# Side-chain swaps in a nanobody against NSE2

Target, the E3 SUMO-protein ligase NSE2 from Strongyloidea: MEAPSEEAANDAADGEDMTVVEVVKSHKDPLGGGLIKDPVKSKYCGHVYDRTTLQQYIDDNRARRNACYQCPYSLCRSKKNMDMRDMVDCPEFLLS

Starting binder, a 112-residue nanobody: EVQLVESGGGLVQAGGSLRLSCVASGITLEDNNIAWYRQPPGNERDWVATIIGHFIRYADSVKGRFTVSRDNAKNTLYLQMNSLEPEDTATYYCWDFQNDIWGQGTLVTVSS

Structure prediction before any mutation:
Amino acid sequence: MEAPSEEAANDAADGEDMTVVEVVKSHKDPLGGGLIKDPVKSKYCGHVYDRTTLQQYIDDNRARRNACYQCPYSLCRSKKNMDMRDMVDCPEFLLS
Amino acid sequence: EVQLVESGGGLVQAGGSLRLSCVASGITLEDNNIAWYRQPPGNERDWVATIIGHFIRYADSVKGRFTVSRDNAKNTLYLQMNSLEPEDTATYYCWDFQNDIWGQGTLVTVSS
């Protein structure tokens, strides 16, 4: 039994390890900025992102006129550029 | 298997600079979402910077002082840290989101 010196949280104390159970899989936002707070899921690849940060990723790439801004997960074979219209709300991500 | 190895940490005086390296094997950094995080003593890991392709983001606390870059030929990610302050003291990690792999970390101590 690993003794976590800082089990869950920062200052907020334990808060509930509501997200720990499913995998110790990172709830960290792959696009930066901390944790995924408003999860959306791609209808094409099933990967989950934070809505706000994903919008920034898309907007930044469009502003730079980059030809490719596909799913940020490297193992994803979807070649479609990211589009918010392809996302569905995924609130259950926070429960698991 | 995927490995990330950080290096370049050490003791530096406030106002100084360091460049950290993260060498990857088992993945191609160019094709991956890689981030720098840091863990101050007694605290949780805090996000520092992310690079995905051309998309680069920095935490507000380091914006303007830290710069991320990538050398694809060496499969190495760098974190150039300038104008270091004591609150930058932490163990710095690179993190591959897709594989959920962390490096071992490299300690940066900034003395006042």

The site combines a target loop from Lys28 to Gly34, a helical face bearing Gln56, Tyr57 and Asp60, and another loop at Pro72 to Ser74. The binder meets it with all three CDRs and framework residues Tyr37, Trp47 and Trp102. Numbering is sequential along each chain, not by an antibody scheme.

Every structure and change in binding here is computed; none is measured. Each design swaps binder residues in the parent, the best sequence so far, and is compared with it.

## Design 1: Asp31 to Asn, Gln98 to Asn

Asp31 in CDR1 grazes target Ser74, and Gln98 in CDR3 brushes target Pro72, Tyr73 and Ser74. The swaps are predicted to spare affinity, and the parent stays. Asn31 remains peripheral, while the shorter amide of Asn98 hydrogen-bonds to target Ser74. Binder Tyr37 loses target Lys28, perhaps offsetting that gain.

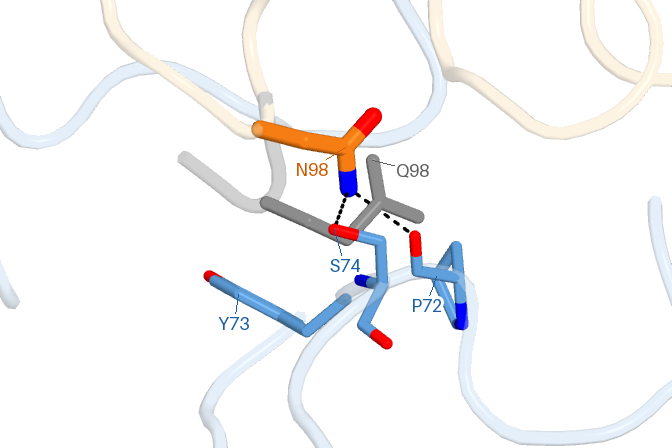
Gln98 to Asn beside target Pro72, Tyr73 and Ser74, with the old side chain gray, the new one orange and the target blue. Here and below, any dashes link polar atoms that lie close in one sampled model; the text follows the consensus of the predictions, so the two can differ.

## Design 2: Phe55 to Lys, Trp95 to Asp

Phe55 in CDR2 lies against target Leu31, Gln56, Tyr57 and Asp60; Trp95 in CDR3 rests on target Lys28. The predicted verdict is detrimental. No reliable pose emerges. Although each new charge could complement a target neighbour, losing both aromatic surfaces probably costs more.

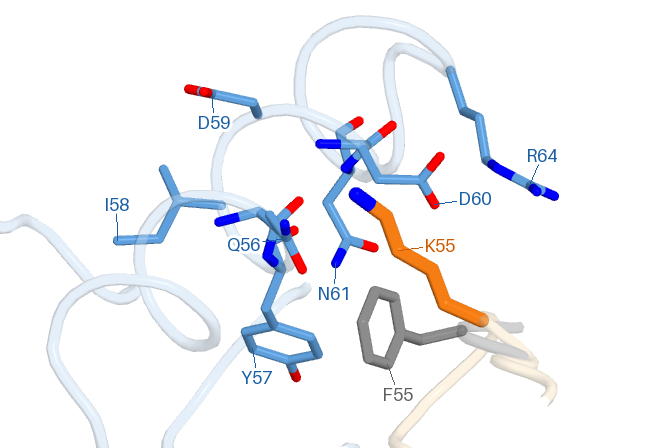
Phe55 to Lys, laid onto the parent's pose, near target Gln56, Tyr57 and Asp60.

## Design 3: Phe55 to His, Arg57 to Thr

Phe55 covers the target helix, and nearby Arg57 only skims target Leu31 and Gln56. With these swaps, modelled binding weakens, and the binder's placement becomes uncertain. Histidine's smaller, more polar ring may cover the patch poorly, though Thr57 could contribute.

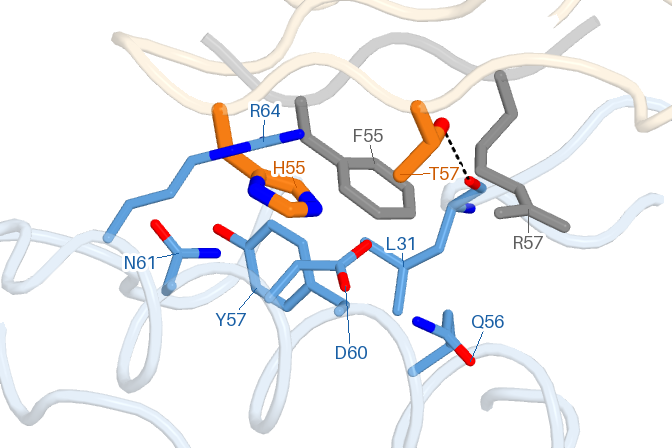
Phe55 to His and Arg57 to Thr near target Leu31, Gln56, Tyr57 and Asp60.

## Design 4: Phe55 to Met, Asp100 to Tyr

Phe55 spans target Leu31 and the helix, while Asp100 in CDR3 lightly touches target Val24 and Lys25. The computed result is weaker binding, without a dependable pose. Methionine is hydrophobic but lacks a flat, rigid face, which may matter here; the effect of Tyr100 cannot be separated.

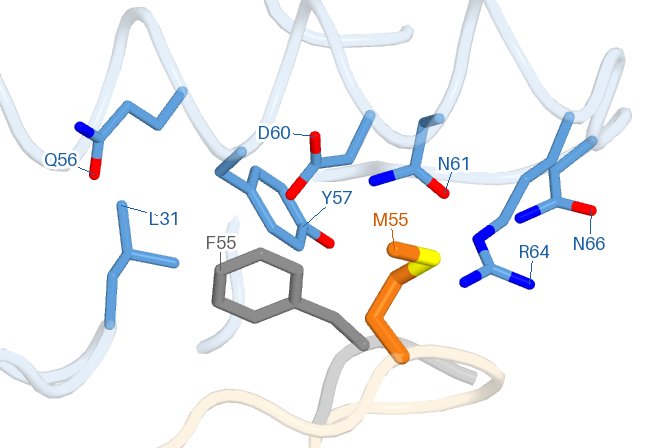
Phe55 to Met near target Leu31, Gln56, Tyr57 and Asp60.

## Design 5: Phe55 to Tyr, Phe97 to Leu

Phe55 sits on the target helix, and Phe97 in CDR3 contacts target Pro30 and Tyr73. The short version: likely no change, so the parent stays. Tyr55 keeps target Tyr57 and hydrogen-bonds to Asp60, and Leu97 reaches both of the old ring's partners. Binder Arg57 gains a hydrogen bond to the target Leu31 backbone, while binder Tyr37 loses Lys28. Keeping a six-membered ring at 55 seems to preserve the fit.

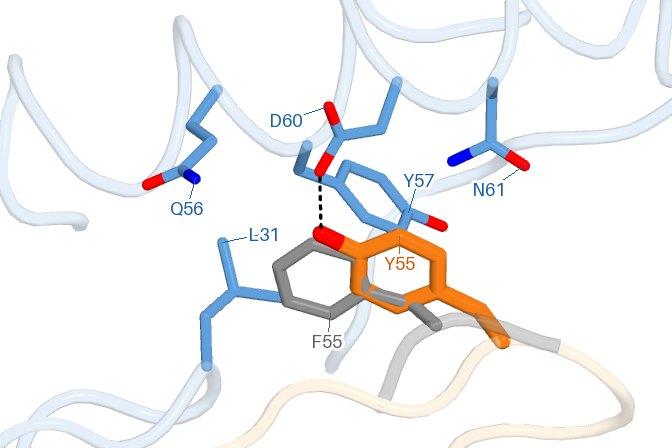
Phe55 to Tyr near target Leu31, Tyr57 and Asp60.

## Design 6: Asn32 to His, Gln98 to Asn

Asn32 in CDR1 and Gln98 both graze target Ser74. The binder may well bind just as before, by prediction, and neither swap is kept. His32 finds no lasting partner. Asn98 again hydrogen-bonds to target Ser74 and binder Tyr37 again loses Lys28, so that bond alone appears insufficient.

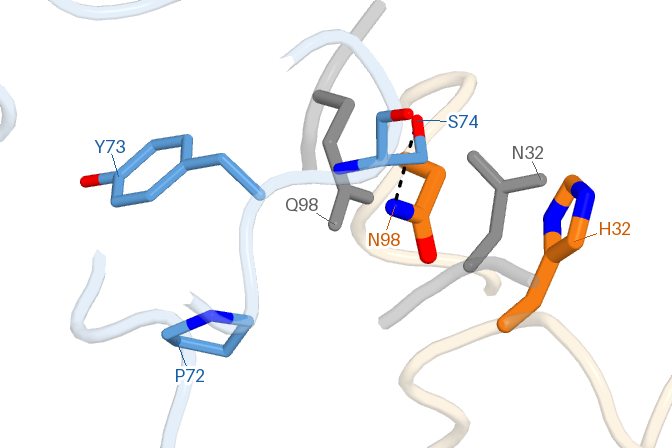
Gln98 to Asn and Asn32 to His beside target Pro72, Tyr73 and Ser74.

## Design 7: Phe97 to Leu, Gln98 to Ile

Phe97 rests on target Pro30 and Tyr73, with Gln98 at the edge of the Ser74 loop. The swaps are predicted to compromise affinity, and no convincing complex forms. Since Leu97 was tolerated in design 5, suspicion falls on Ile98, branched and lacking a polar side chain, though Tyr55 may have compensated earlier.

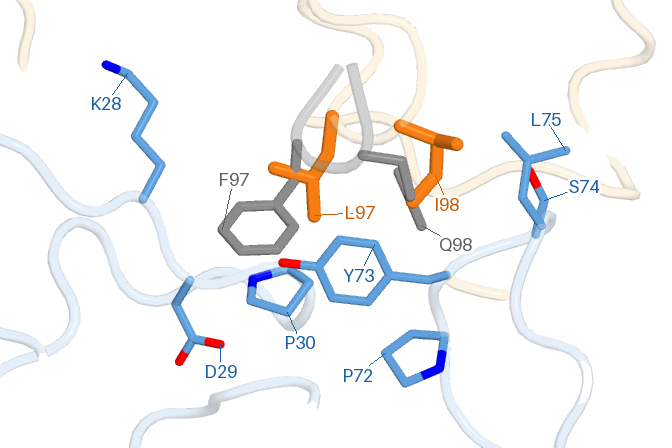
Phe97 to Leu and Gln98 to Ile near target Pro30, Pro72, Tyr73 and Ser74.

## Design 8: Asn33 to Val, Phe55 to Met

Asn33 in CDR1 touches target Pro30 and hydrogen-bonds to its backbone; Phe55 covers the helix. The modelled verdict is detrimental, with the pose unresolved. Met55 has now appeared in two setbacks, which points to the missing ring and leaves Val33's role unclear.

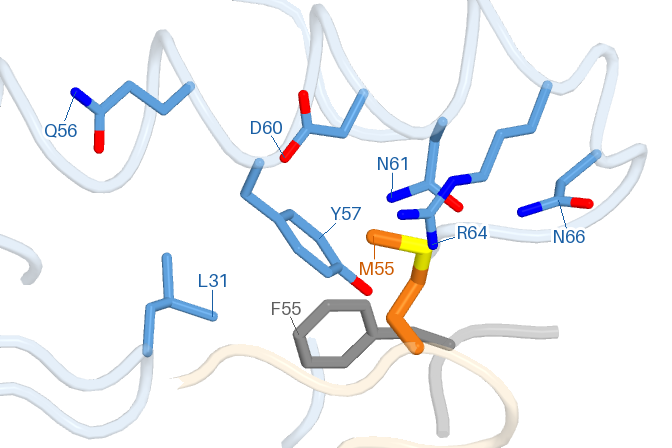
Phe55 to Met near target Leu31, Tyr57, Asp60 and Arg64.

## Design 9: Thr50 to Leu, Phe97 to Trp

Thr50 in CDR2 contacts target Leu31, and Phe97 contacts the adjacent Pro30 along with Tyr73. With these swaps, predicted binding weakens. The binder cannot be placed with confidence. Both side chains grow, so crowding against the target loop is plausible.

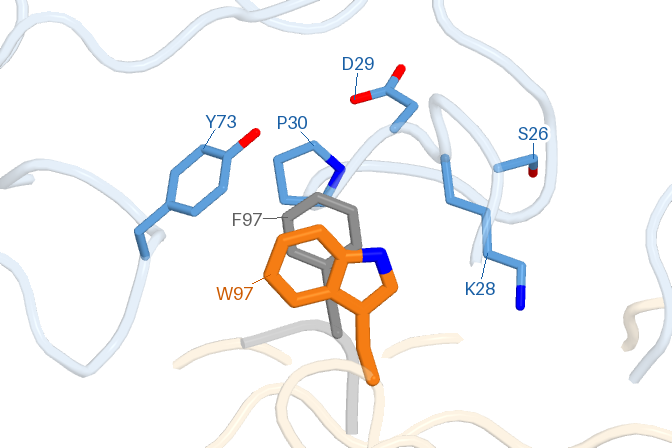
Phe97 to Trp near target Lys28, Pro30 and Tyr73.

## Design 10: Asn33 to Pro, Gln98 to Asn

Asn33 hydrogen-bonds to the target Pro30 backbone, while Gln98 only brushes Pro72 to Ser74. The computed result is much tighter binding, and this becomes the parent.

Pro33 gives up the hydrogen bond but nestles against target Pro30 and Pro72. Asn98 hydrogen-bonds to the backbone of target Pro72 and Ser74 and lies against Tyr73 and Ser74. Binder Ile52 lets go of target Leu31. Asn98 brought no gain in designs 1 and 6, so Pro33, alone or together with it, is the likely cause. Its rigid, nonpolar ring may stiffen CDR1 while bridging the two target loops.

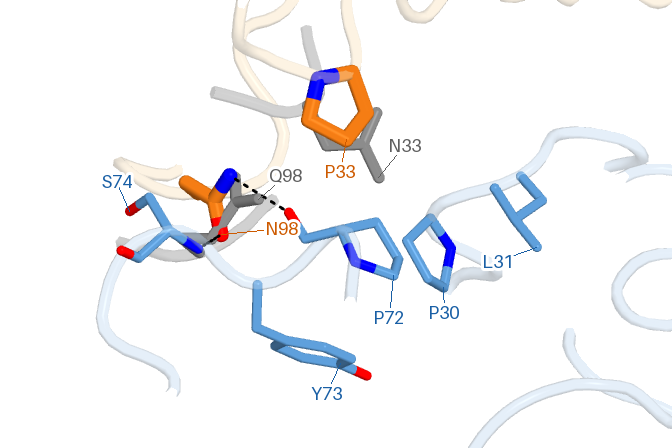
Gln98 to Asn and Asn33 to Pro near target Pro30, Pro72, Tyr73 and Ser74.

## Design 11: Asn32 to Gly, Phe97 to Trp

Asn32 skims target Ser74, and Phe97 leans on target Pro30 and Tyr73. In short, the prediction is no change, and the parent stays. Binder Gly32 makes no steady contact. Trp97 keeps both partners and adds hydrogen bonds with target Lys25 and the Lys28 backbone, while binder Trp95 also reaches Lys25. Tryptophan can apparently fit, which shifts suspicion in design 9 toward Leu50.

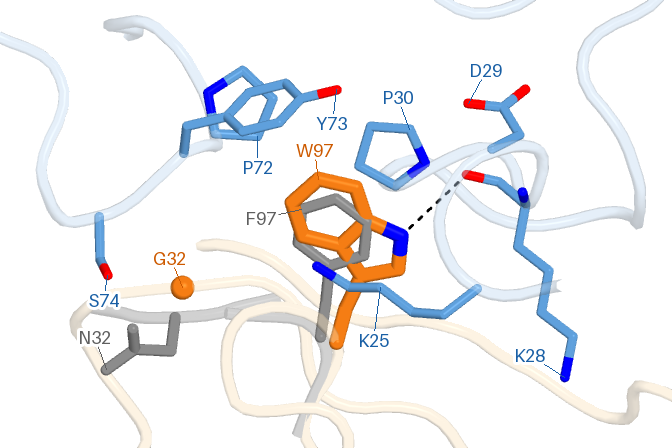
Phe97 to Trp and Asn32 to Gly near target Lys25, Lys28, Pro30 and Tyr73.

## Design 12: Phe97 to Gln, Asn98 to Pro

Phe97 joins target Pro30 and Tyr73, and Asn98 holds the backbone of Pro72 and Ser74. The binder is expected to bind far less avidly. Gln97 retains only target Pro30, and Pro98, unable to donate a hydrogen bond, merely grazes the loop. Binder Pro33, Thr50 and Ile52 also lose contacts, though Ile52 regains target Leu31. Loosening CDR3 probably unsettles the wider interface.

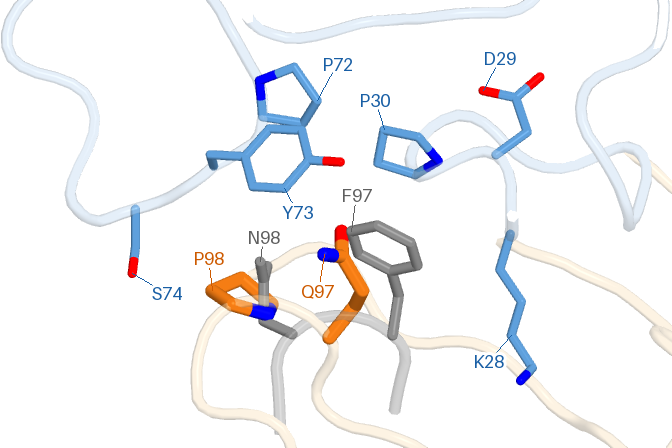
Phe97 to Gln and Asn98 to Pro near target Pro30, Pro72, Tyr73 and Ser74.

## Design 13: Phe55 to Trp, Asn98 to Tyr

Phe55 lies on the target helix, and Asn98 grips the Pro72 to Ser74 loop. The swaps are predicted to compromise affinity severely, leaving no trustworthy pose. Either larger side chain could overfill its place, and the pair cannot show which.

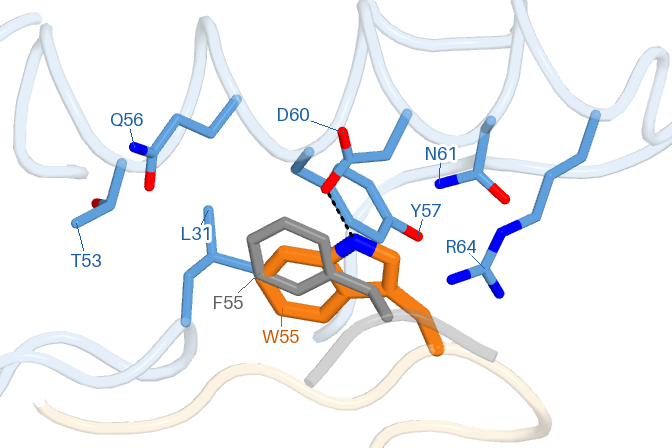
Phe55 to Trp near target Leu31, Gln56, Tyr57 and Asp60.

## Design 14: Arg57 to Lys, Asn98 to Tyr

In this parent, Arg57 touches target Thr53 and hydrogen-bonds to Gln56 and the Gly32 backbone; Asn98 binds the Ser74 loop. The predicted verdict is strongly detrimental.

Lys57 keeps the bond to target Gln56 but loses the one to Gly32, and Tyr98 reproduces asparagine's contacts. Binder Pro33 loses target Pro72, and target Leu31 trades binder Phe55 for Ile52. These shifts hardly explain so large a drop, though Tyr98, shared with design 13, is a suspect.

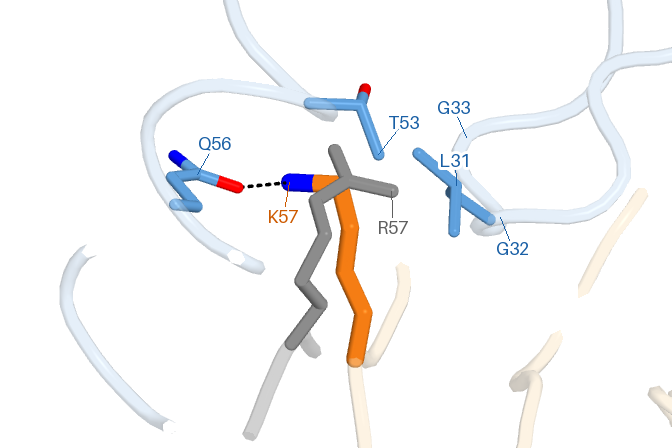
Arg57 to Lys near target Gly32, Thr53 and Gln56.

## Design 15: His54 to Arg, Phe97 to Met

His54 in CDR2 rests against target Arg64, and Phe97 against Pro30 and Tyr73. With these swaps, modelled binding weakens sharply, and no credible pose remains. Arg54 would put like charges together, and flexible Met97 may fill the ring's place poorly; either could be responsible.

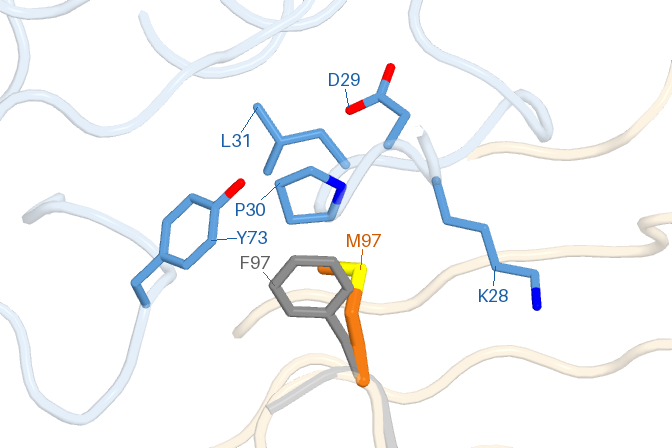
Phe97 to Met, laid onto the parent's pose, near target Lys28, Pro30 and Tyr73.

## Design 16: Ile52 to Leu, Arg57 to Ile

Ile52 in CDR2 contacts target Tyr57 and Pro72, while binder Arg57 hydrogen-bonds to target Gly32 and Gln56. The computed result is tighter binding, and both swaps pass into the new parent.

Leu52 keeps the same partners, and Ile57 only brushes target Leu31, Gly32, Thr53 and Gln56. The contacts do not explain the gain, since hydrogen bonds are lost. Leucine may fit more comfortably, or removing arginine may avoid the cost of confining a long, charged side chain.

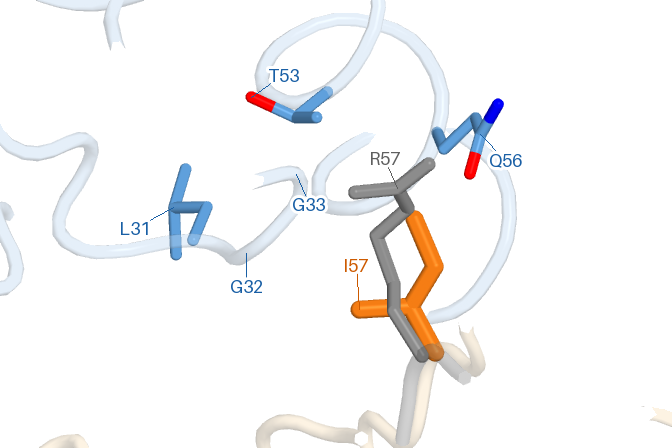
Arg57 to Ile near target Leu31, Gly32, Thr53 and Gln56.

## Design 17: His54 to Thr, Phe97 to Arg

His54 lies against target Arg64 and hydrogen-bonds to it through its own backbone; Phe97 meets target Pro30 and Tyr73. The short version: likely much worse binding.

Thr54 trades that bond for one to target Asn66. Arg97 keeps target Pro30 and bonds to the Lys28 backbone, but abandons Tyr73. Binder Thr50 gains a bond to the target Leu31 backbone, while Asn98 loses its bond to Ser74. The new polar contacts seem a poor substitute for the hold on the Tyr73 loop.

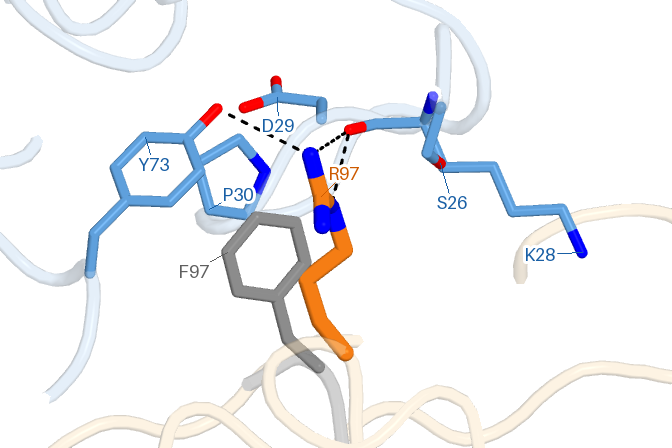
Phe97 to Arg near target Lys28, Pro30 and Tyr73.

## Design 18: Leu52 to Tyr, Phe97 to Val

Leu52 touches target Tyr57 and Pro72, and Phe97 spans Pro30 and Tyr73. The binder may well bind far less avidly, the prediction indicates. Tyr52 keeps its partners, but Val97 misses target Tyr73, and binder Pro33 loses both target prolines. Valine is probably too short, and tyrosine's bulk may push CDR1 away.

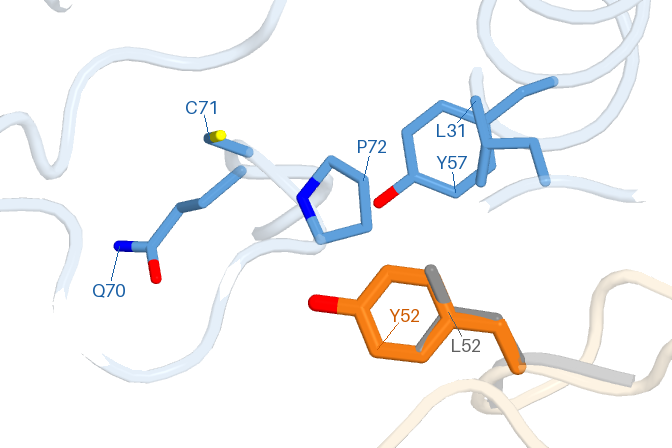
Leu52 to Tyr near target Leu31, Tyr57 and Pro72.

## Design 19: Phe55 to Leu, Asn98 to Tyr

Phe55 covers target Leu31 and the helix, and Asn98 hydrogen-bonds to the Pro72 and Ser74 backbone. The swaps are predicted to compromise affinity heavily, and the pose is indeterminate. Both the missing ring at 55 and the bulk at 98 echo earlier losses, so either may contribute.

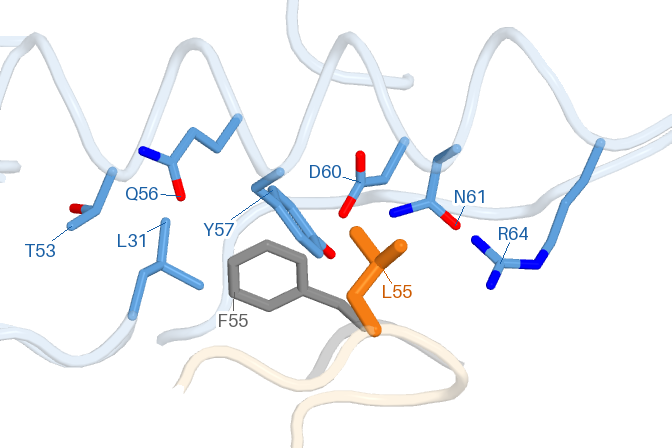
Phe55 to Leu, laid onto the parent's pose, near target Leu31, Gln56, Tyr57 and Asp60.

## The resulting binder

Design 16 is the best overall, carrying Asn33 to Pro, Ile52 to Leu, Arg57 to Ile and Gln98 to Asn. Its interface is modelled with confidence, and its predicted binding is far better than the starting binder's.

Final sequence: EVQLVESGGGLVQAGGSLRLSCVASGITLEDNPIAWYRQPPGNERDWVATILGHFIIYADSVKGRFTVSRDNAKNTLYLQMNSLEPEDTATYYCWDFNNDIWGQGTLVTVSS

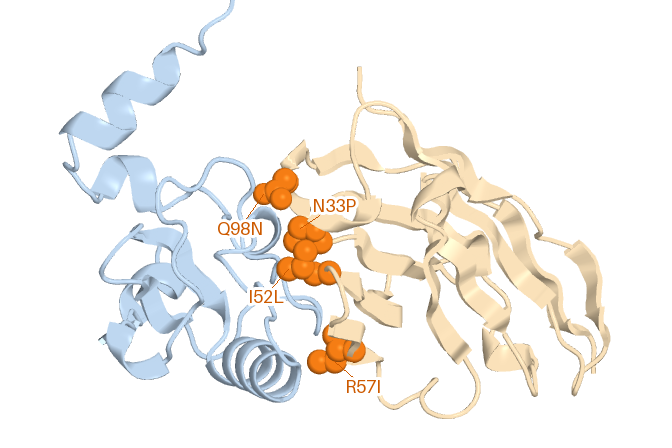
The final complex, with the target pale blue, the binder pale orange and the side chains that differ from the start as orange spheres.

## What this target wants

The predictions favor a six-membered aromatic ring at binder position 55, against target Leu31 and the Tyr57 helix. Phenylalanine serves and tyrosine is tolerated, while every design with another residue there fares worse. Position 97 does best with a hydrophobic side chain reaching both target Pro30 and Tyr73: phenylalanine, or in some pairings leucine or tryptophan.

They also favor Pro33 against the two target prolines, combined with compact, polar Asn98 bonding to the backbone of Pro72 and Ser74. Aliphatic Leu52 and Ile57 are favored as a pair. Binder Trp47 and Thr50 on the glycine-rich target loop, His54 on Arg64 and Trp95 on Lys28 complete the interface.

The swaps to avoid are those that drop the ring at 55, lose target Tyr73 from 97, or put tyrosine, isoleucine or proline at 98, bearing in mind that each was tried alongside another swap. Extra hydrogen bonds alone do not reliably improve predicted binding; close fit across both target loops and the helix seems to matter more.